Student: The target is a GAF domain-containing protein from Roseococcus, possibly just one domain of it, and the binder is a 67-residue minibinder.

Target sequence: MSFDRLAQALAQPGQPEVALKAIQNACQELIGHKLFTILILDHARGLNSRFYTSHPAEYPVGGFKPIDPTREFYEIVVNQGEPRYLRDRETIIRTFPDHPAILGLGCESGVNMPVRWNGRTLGSLNLLHEAGYYGPQHRPVLNVLAGLSIAPFLSIIESQIA

Starting binder: SDEERARYEEVKARYFEFIRRLIEARGRDAPPLNKREVEAAFAKDPDLYRLYQEYLELFRRFGLEDL

A model of the two together, with the target as the first chain:
Amino acid sequence: MSFDRLAQALAQPGQPEVALKAIQNACQELIGHKLFTILILDHARGLNSRFYTSHPAEYPVGGFKPIDPTREFYEIVVNQGEPRYLRDRETIIRTFPDHPAILGLGCESGVNMPVRWNGRTLGSLNLLHEAGYYGPQHRPVLNVLAGLSIAPFLSIIESQIA
Amino acid sequence: SDEERARYEEVKARYFEFIRRLIEARGRDAPPLNKREVEAAFAKDPDLYRLYQEYLELFRRFGLEDL
Repeated sequence: MSFDRLAQALAQPGQPEVALKAIQNACQELIGHKLFTILILDHARGLNSRFYTSHPAEYPVGGFKPIDPTREFYEIVVNQGEPRYLRDRETIIRTFPDHPAILGLGCESGVNMPVRWNGRTLGSLNLLHEAGYYGPQHRPVLNVLAGLSIAPFLSIIESQIA
Repeated sequence: SDEERARYEEVKARYFEFIRRLIEARGRDAPPLNKREVEAAFAKDPDLYRLYQEYLELFRRFGLEDL
């Protein structure tokens, strides 16, 4: 079972890379994605980083960059602690100036799922797929995946930020 | 163009310096900065608001959304 494999992977050496790959695999098996990324947040400095990507050649990781508190991602995912759903191609184009890279991977919808601990968003699991793929019906599985992601996220934050 | 990208980087740096100062003023244990607090600062500082508007315009062309 995918949750069991992820839980077992968390116990293994080679972290955080082992855990991040296992999270990607669990998200694929239980929900599905054509692009998977992880964002890690540094609240003290107001920064974020794409710390993991399923497609490093086409959609690479990056260093820490400033977060704009006026953006929808920040209000919904970071402040409210709720998933943000991006439903269709038009929304992807409107939201992401780099949408050619996203569309080139066949992605026309997505979800940013917050990974939350102690009242704060540590980062997000980001899944992208064809138009109309994600919705509220995915929330229960995403809740569990986010919960199992807390320890790896805290470990990254401790090693990269504090 | 190279000129427009350079302007974007300049405007972005100035806008996020302001954001950084707001974060610092709140301390390490404060809740995350919210949109309403930033908008309150815009209301008090028309030059900052114009800077923000220019940042948004250039972001549509050169920016990277969080993903």

What is the site like?

Tutor: It combines an exposed target loop, P66 through R71, with a pocket lined by Y59, F96, I102, N126 and L128. The binder's helices meet the loop, and its tail reaches the pocket. All structures here are generated by a model, and the binding effects are predictions from scoring them, not measurements.

Student: Round 1 tries F16->H in the binder's first helix. How does it fare?

Tutor: It scores far below the start. F16 rests against the target's P66, I67 and D68, whereas with histidine the binder has no reliable placement. A smaller, more polar ring probably covers the nonpolar proline and isoleucine poorly.

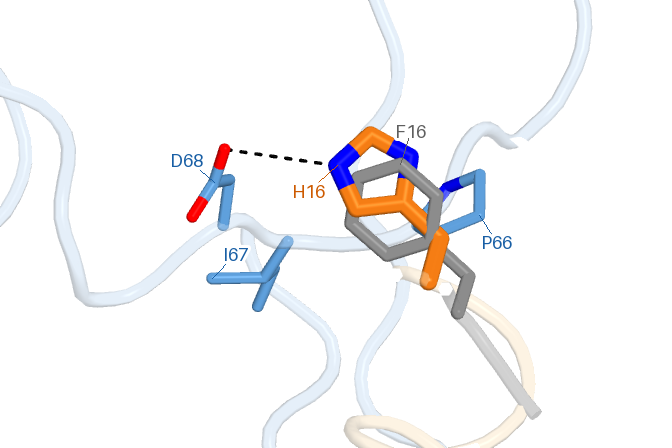
F16->H beside the target's P66, I67 and D68, with the old side chain gray, the new one orange and target residues blue. The close-ups each come from a single predicted structure, whose polar contacts are dashed; a bond that most other predictions lack is treated as absent in the text.

Student: What about R60->I, in the third helix?

Tutor: That is predicted to be very damaging, and no dependable pose emerges. R60 only grazes the target's P97, so its contacts don't explain the loss.

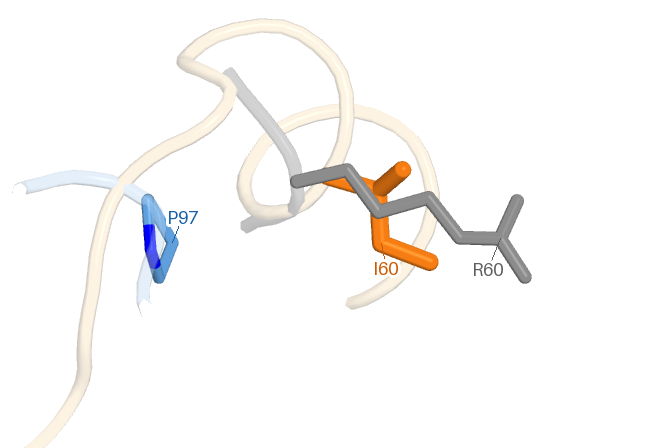
R60->I near the target's P97, with the variant laid onto the earlier pose.

Student: Round 3 changes the binder's terminal residue, L67->H.

Tutor: It is predicted to bind more weakly. Leucine nestles among the target's Y59, F96, I102, N126 and L128. Histidine keeps the backbone hydrogen bond to target R50 but gives up that packing, suggesting that the pocket prefers a nonpolar occupant.

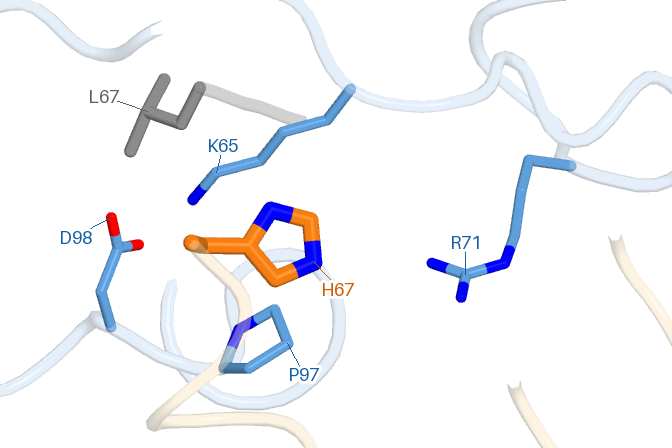
L67->H with the target's K65, R71, P97 and D98, the old binder laid onto the new pose.

Student: And F59->L, in the third helix?

Tutor: It scores about level with the start, which remains the working design. Phenylalanine lies against the target's R71 and P97, leucine against R71 alone. Binder Y55 gains a hydrogen bond to target D68, while binder Y52 loses one to T70. The aromatic ring appears dispensable.

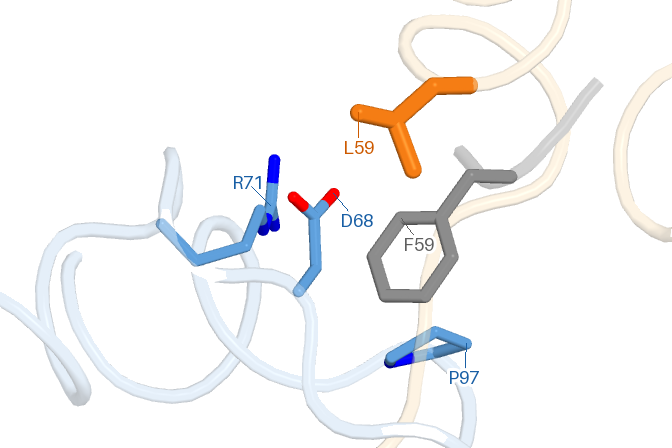
F59->L with the target's D68, R71 and P97.

Student: What does F59->S do at the same position?

Tutor: It scores above the start and becomes the working design. Serine trades the ring's packing for a hydrogen bond to target R71, plausibly a better match for an exposed, charged neighbor. Binder P32 also settles against the target's Y74 and V78, and binder Y55 bonds to D68 as Y52 leaves T70, so the benefit may not be purely local.

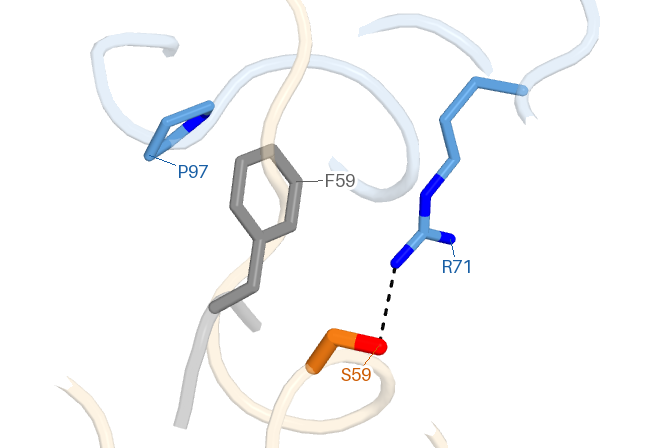
F59->S with the target's R71 and P97.

Student: Round 6 alters the tail with E65->R + D66->R + L67->T.

Tutor: The combination scores far below the working design. E65 forms a salt bridge with target R84, D66 pairs with target R50 and K65, and L67 fills the pocket. Afterward, the arginines merely brush target P97 and threonine holds no lasting contact. Putting positive charges into a positive region is a likely problem, though the blame can't be divided among the changes.

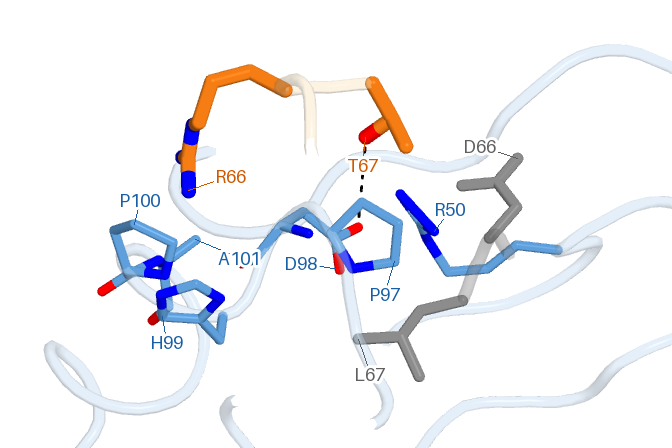
D66->R + L67->T with the target's R50, P97, D98, H99, P100 and A101, the old binder laid onto the new pose.

Student: How about A30->G + L33->H + E65->G?

Tutor: Together they are predicted to be severely damaging, leaving the binding position uncertain. Beforehand, the backbones of A30 and L33 bond to target R120 and N79, L33 touches P69, and E65 bridges to R84. The glycines may loosen the loops while useful side chains disappear, but no single change is isolated.

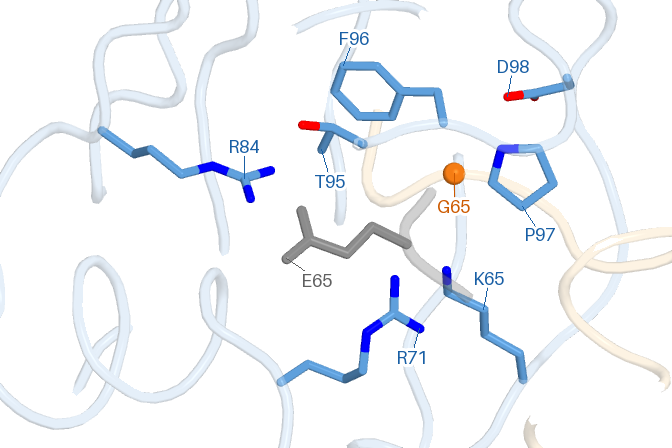
E65->G with the target's K65, R71, R84, T95, F96, P97 and D98.

Student: Round 8 is L67->Y.

Tutor: It scores far below the working design. Leucine's seat among the target's Y59, F96 and L128 gives way to no convincing pose at all. Tyrosine may be too bulky, and like histidine it brings a flat ring with a polar group into a largely nonpolar pocket.

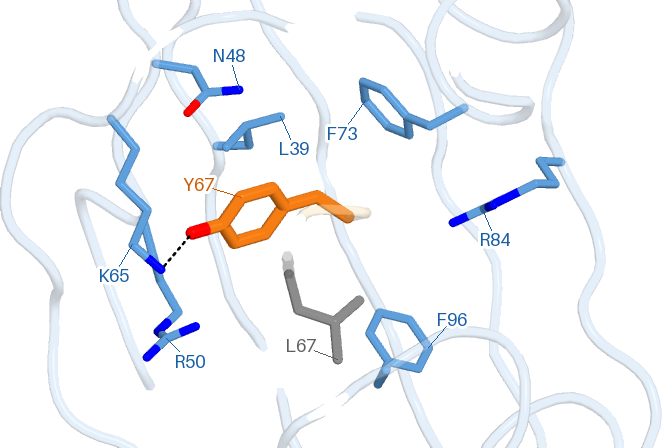
L67->Y with the target's L39, N48, R50, K65, F73, R84 and F96.

Student: What happens with F16->Y?

Tutor: It is predicted to bind much more weakly. The ring still meets the target's P66 and D68 but loses I67. Farther off, binder L33 loses its bond to N79 and binder K35 leaves T70. The added hydroxyl may fit poorly enough to shift the binder.

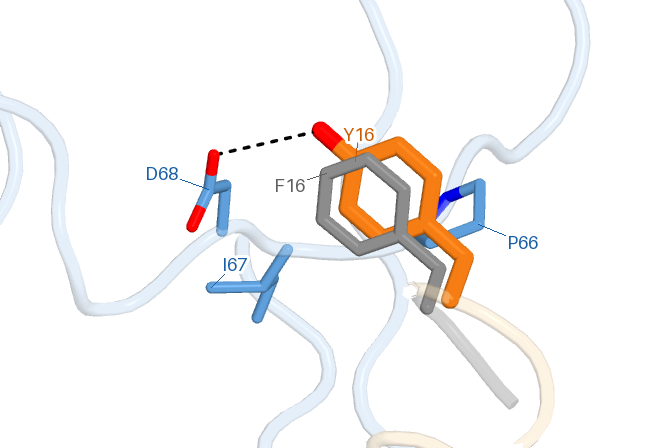
F16->Y with the target's P66, I67 and D68.

Student: Round 10 makes D29->N, in the loop after the first helix.

Tutor: That scores below the working design. Both residues make only glancing contact with target R120, so the contacts offer no clear cause. Losing a longer-range attraction to the arginine is one possibility.

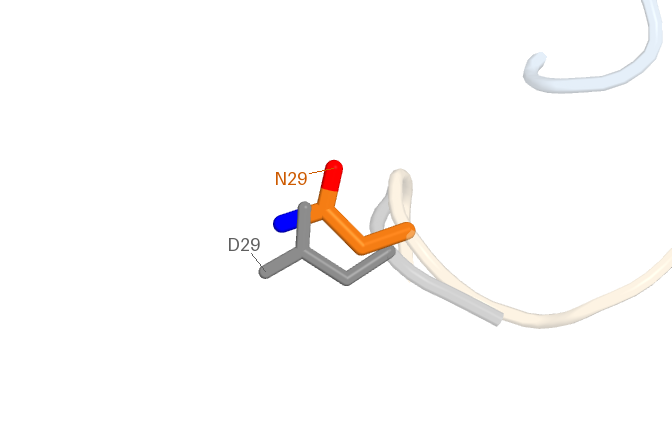
D29->N, with the old binder laid onto the new pose and no target residue close enough to draw.

Student: And F16->N?

Tutor: The predicted damage is large, and the complex has no trustworthy arrangement. Small, polar asparagine presumably can't replace the surface that phenylalanine presents to the target's P66, I67 and D68.

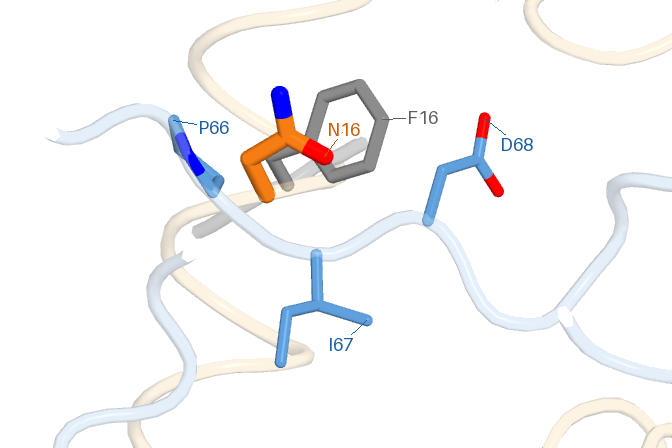
F16->N with the target's P66, I67 and D68.

Student: Round 12 tries R28->Y, in the loop after the first helix.

Tutor: It scores far below the working design. Arginine just skims target R120, while tyrosine leans on target A44. That doesn't explain the drop, but it shows that an added contact need not help.

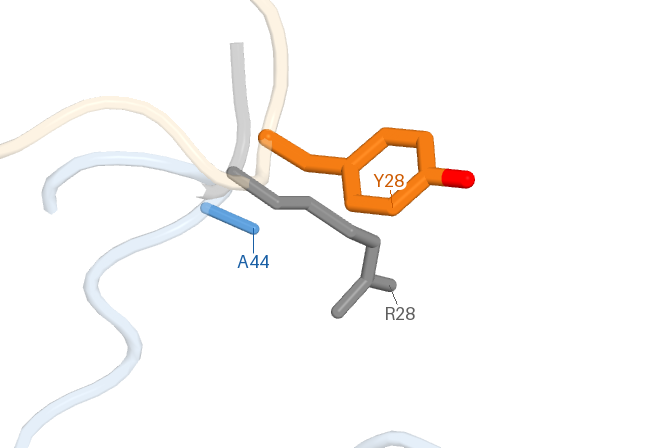
R28->Y with the target's A44.

Student: What comes of S59->Q + L64->G + L67->I?

Tutor: This set is predicted to bind more tightly and becomes the working design. Q59 keeps a hydrogen bond to target R71, and G64, like the leucine, hardly engages the target. I67 loses target I102 but stays against Y59, F96, N126 and L128, and its backbone now bonds to Y59 as well as R50. Binder E65 adds a bond to the backbone of target E72. Glycine's flexibility may help the tail settle, but the credit belongs to the set.

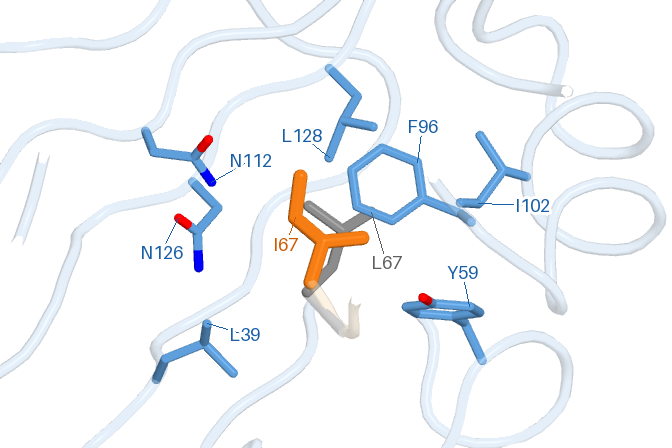
L67->I with the target's L39, Y59, F96, I102, N112, N126 and L128.

Student: Round 14 follows with G64->Y.

Tutor: It scores below the working design. Where glycine makes only faint contact, tyrosine lies against the target's P66 and D68 and bonds to the backbones of P66 and T95. However, binder E65 loses its bond to E72 and binder P32 leaves V78. A large residue here may pull the tail out of its preferred position.

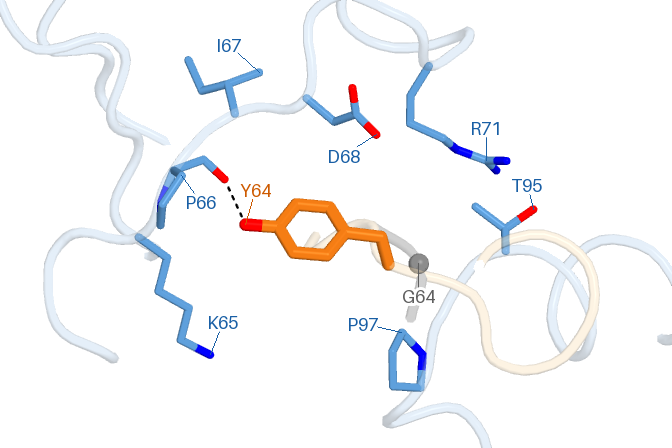
G64->Y with the target's K65, P66, I67, D68, R71, T95 and P97.

Student: What about Y15->L, in the first helix?

Tutor: It is predicted to bind far more weakly. Tyrosine both touches and hydrogen-bonds to target D68, while leucine, shorter and without a hydroxyl, makes no persistent contact. Binder L33 also loses P69 and binder V38 loses T70, so Y15 probably helps position the binder along that loop.

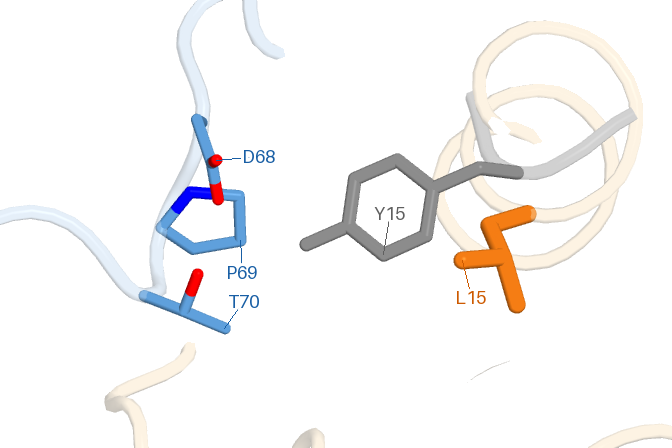
Y15->L with the target's D68, P69 and T70.

Student: And I23->L, farther along that helix?

Tutor: It is predicted to be tolerated, with essentially no change, so the working design keeps isoleucine. Either residue sits at the fringe of the target's H43 through G46, where shape seems to matter little. Binder E65 loses its bond to E72 without evident cost, a reason not to read much into that bond in earlier rounds.

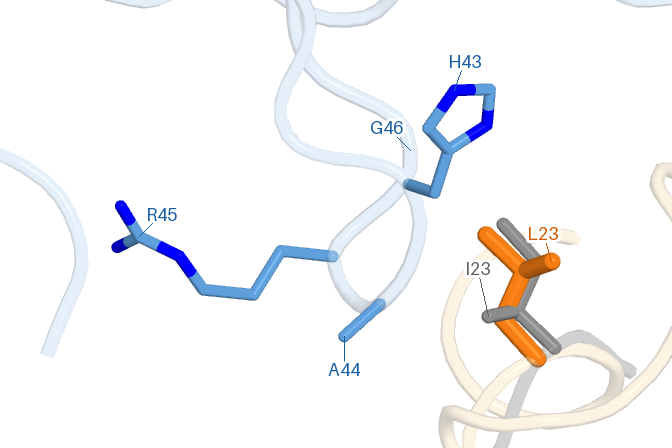
I23->L with the target's H43, A44, R45 and G46.

Student: Round 17 is N34->P, just before the second helix.

Tutor: That is predicted to be damaging. Asparagine lightly touches the target's P69, E75 and N79, and proline only N79. Next door, binder L33 loses P69 and switches its backbone bond from N79 to Y74, while binder D66 loses its salt bridge to R50. Proline's rigid backbone may reshape the loop.

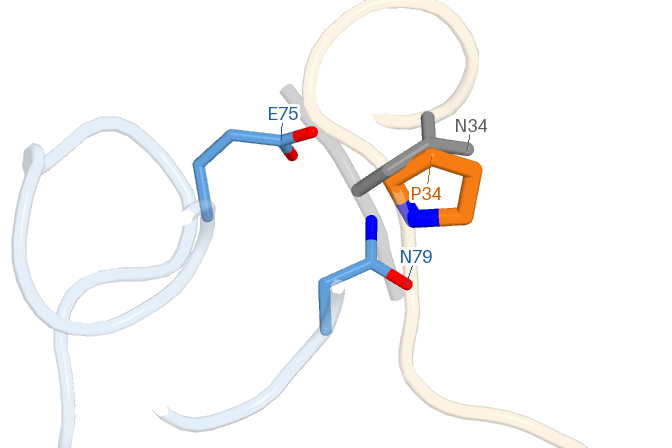
N34->P with the target's E75 and N79.

Student: What does Q59->S do?

Tutor: It scores above the working design and takes its place. Glutamine hydrogen-bonds to target R71, and serine does so through its backbone. Since both make a bond, serine's small size may be the advantage. This also suggests that round 13 gained despite its glutamine.

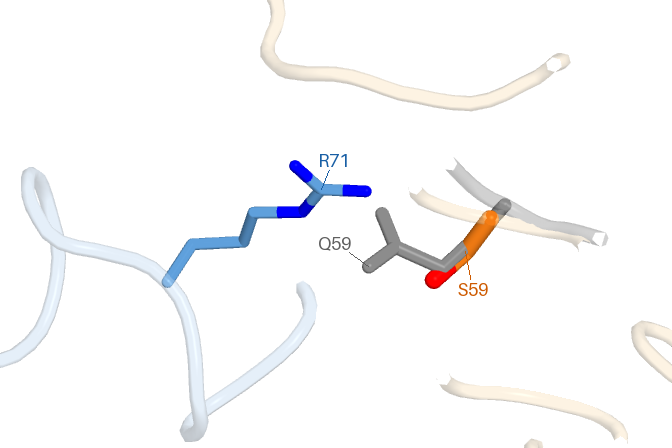
Q59->S with the target's R71.

Student: Round 19 tries F16->Y on this background.

Tutor: It scores below the working design, though by less than in round 9. This time tyrosine keeps the contacts with the target's P66, I67 and D68, so they don't account for the loss. A cost of placing a hydroxyl there would fit both rounds.

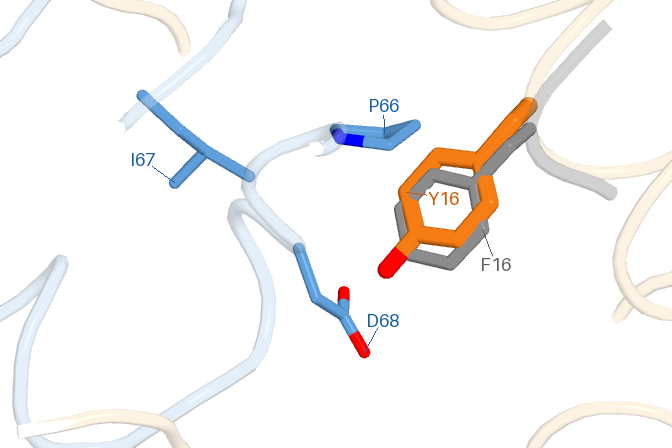
F16->Y with the target's P66, I67 and D68.

Student: Which design is best overall?

Tutor: The one from round 18, carrying F59->S + L64->G + L67->I. It scores far above the start, and its interface is predicted with confidence.

Final binder: SDEERARYEEVKARYFEFIRRLIEARGRDAPPLNKREVEAAFAKDPDLYRLYQEYLELSRRFGGEDI

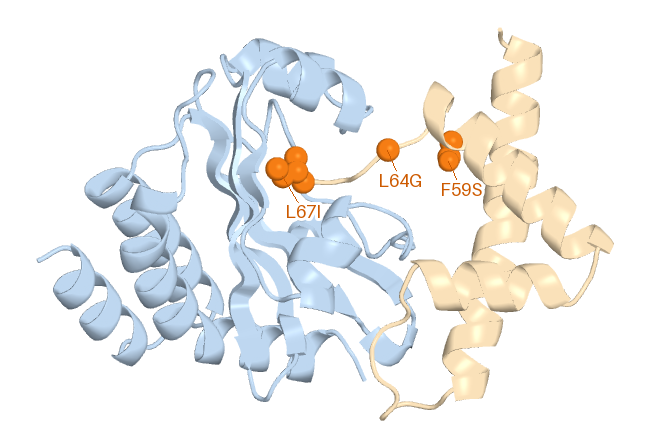
The whole final complex, with the target pale blue, the binder pale orange and side chains that differ from the start as orange spheres.

Student: So what does this target want from a binder?

Tutor: Along the target's P66 to T70 loop, the predictions favor phenylalanine at binder position 16 and a hydrogen-bonding tyrosine at 15. Binder Y55 also meets D68, while I19, L33 and V38 supply nonpolar contact with P69. Beside target R71, they favor a small serine at binder position 59.

In the tail, they favor a branched, nonpolar residue at 67 for the pocket around target Y59, F96 and L128. The best design pairs isoleucine there with glycine at 64 and keeps acidic E65 facing target R84, though none of these is tested alone as a gain.

The predictions argue against polar groups at binder position 16, histidine or tyrosine at 67, tyrosine at 64, proline at 34, and the arginine-rich tail of round 6. They also favor keeping binder R28, D29 and R60, whose replacements score lower even though these residues make little direct contact.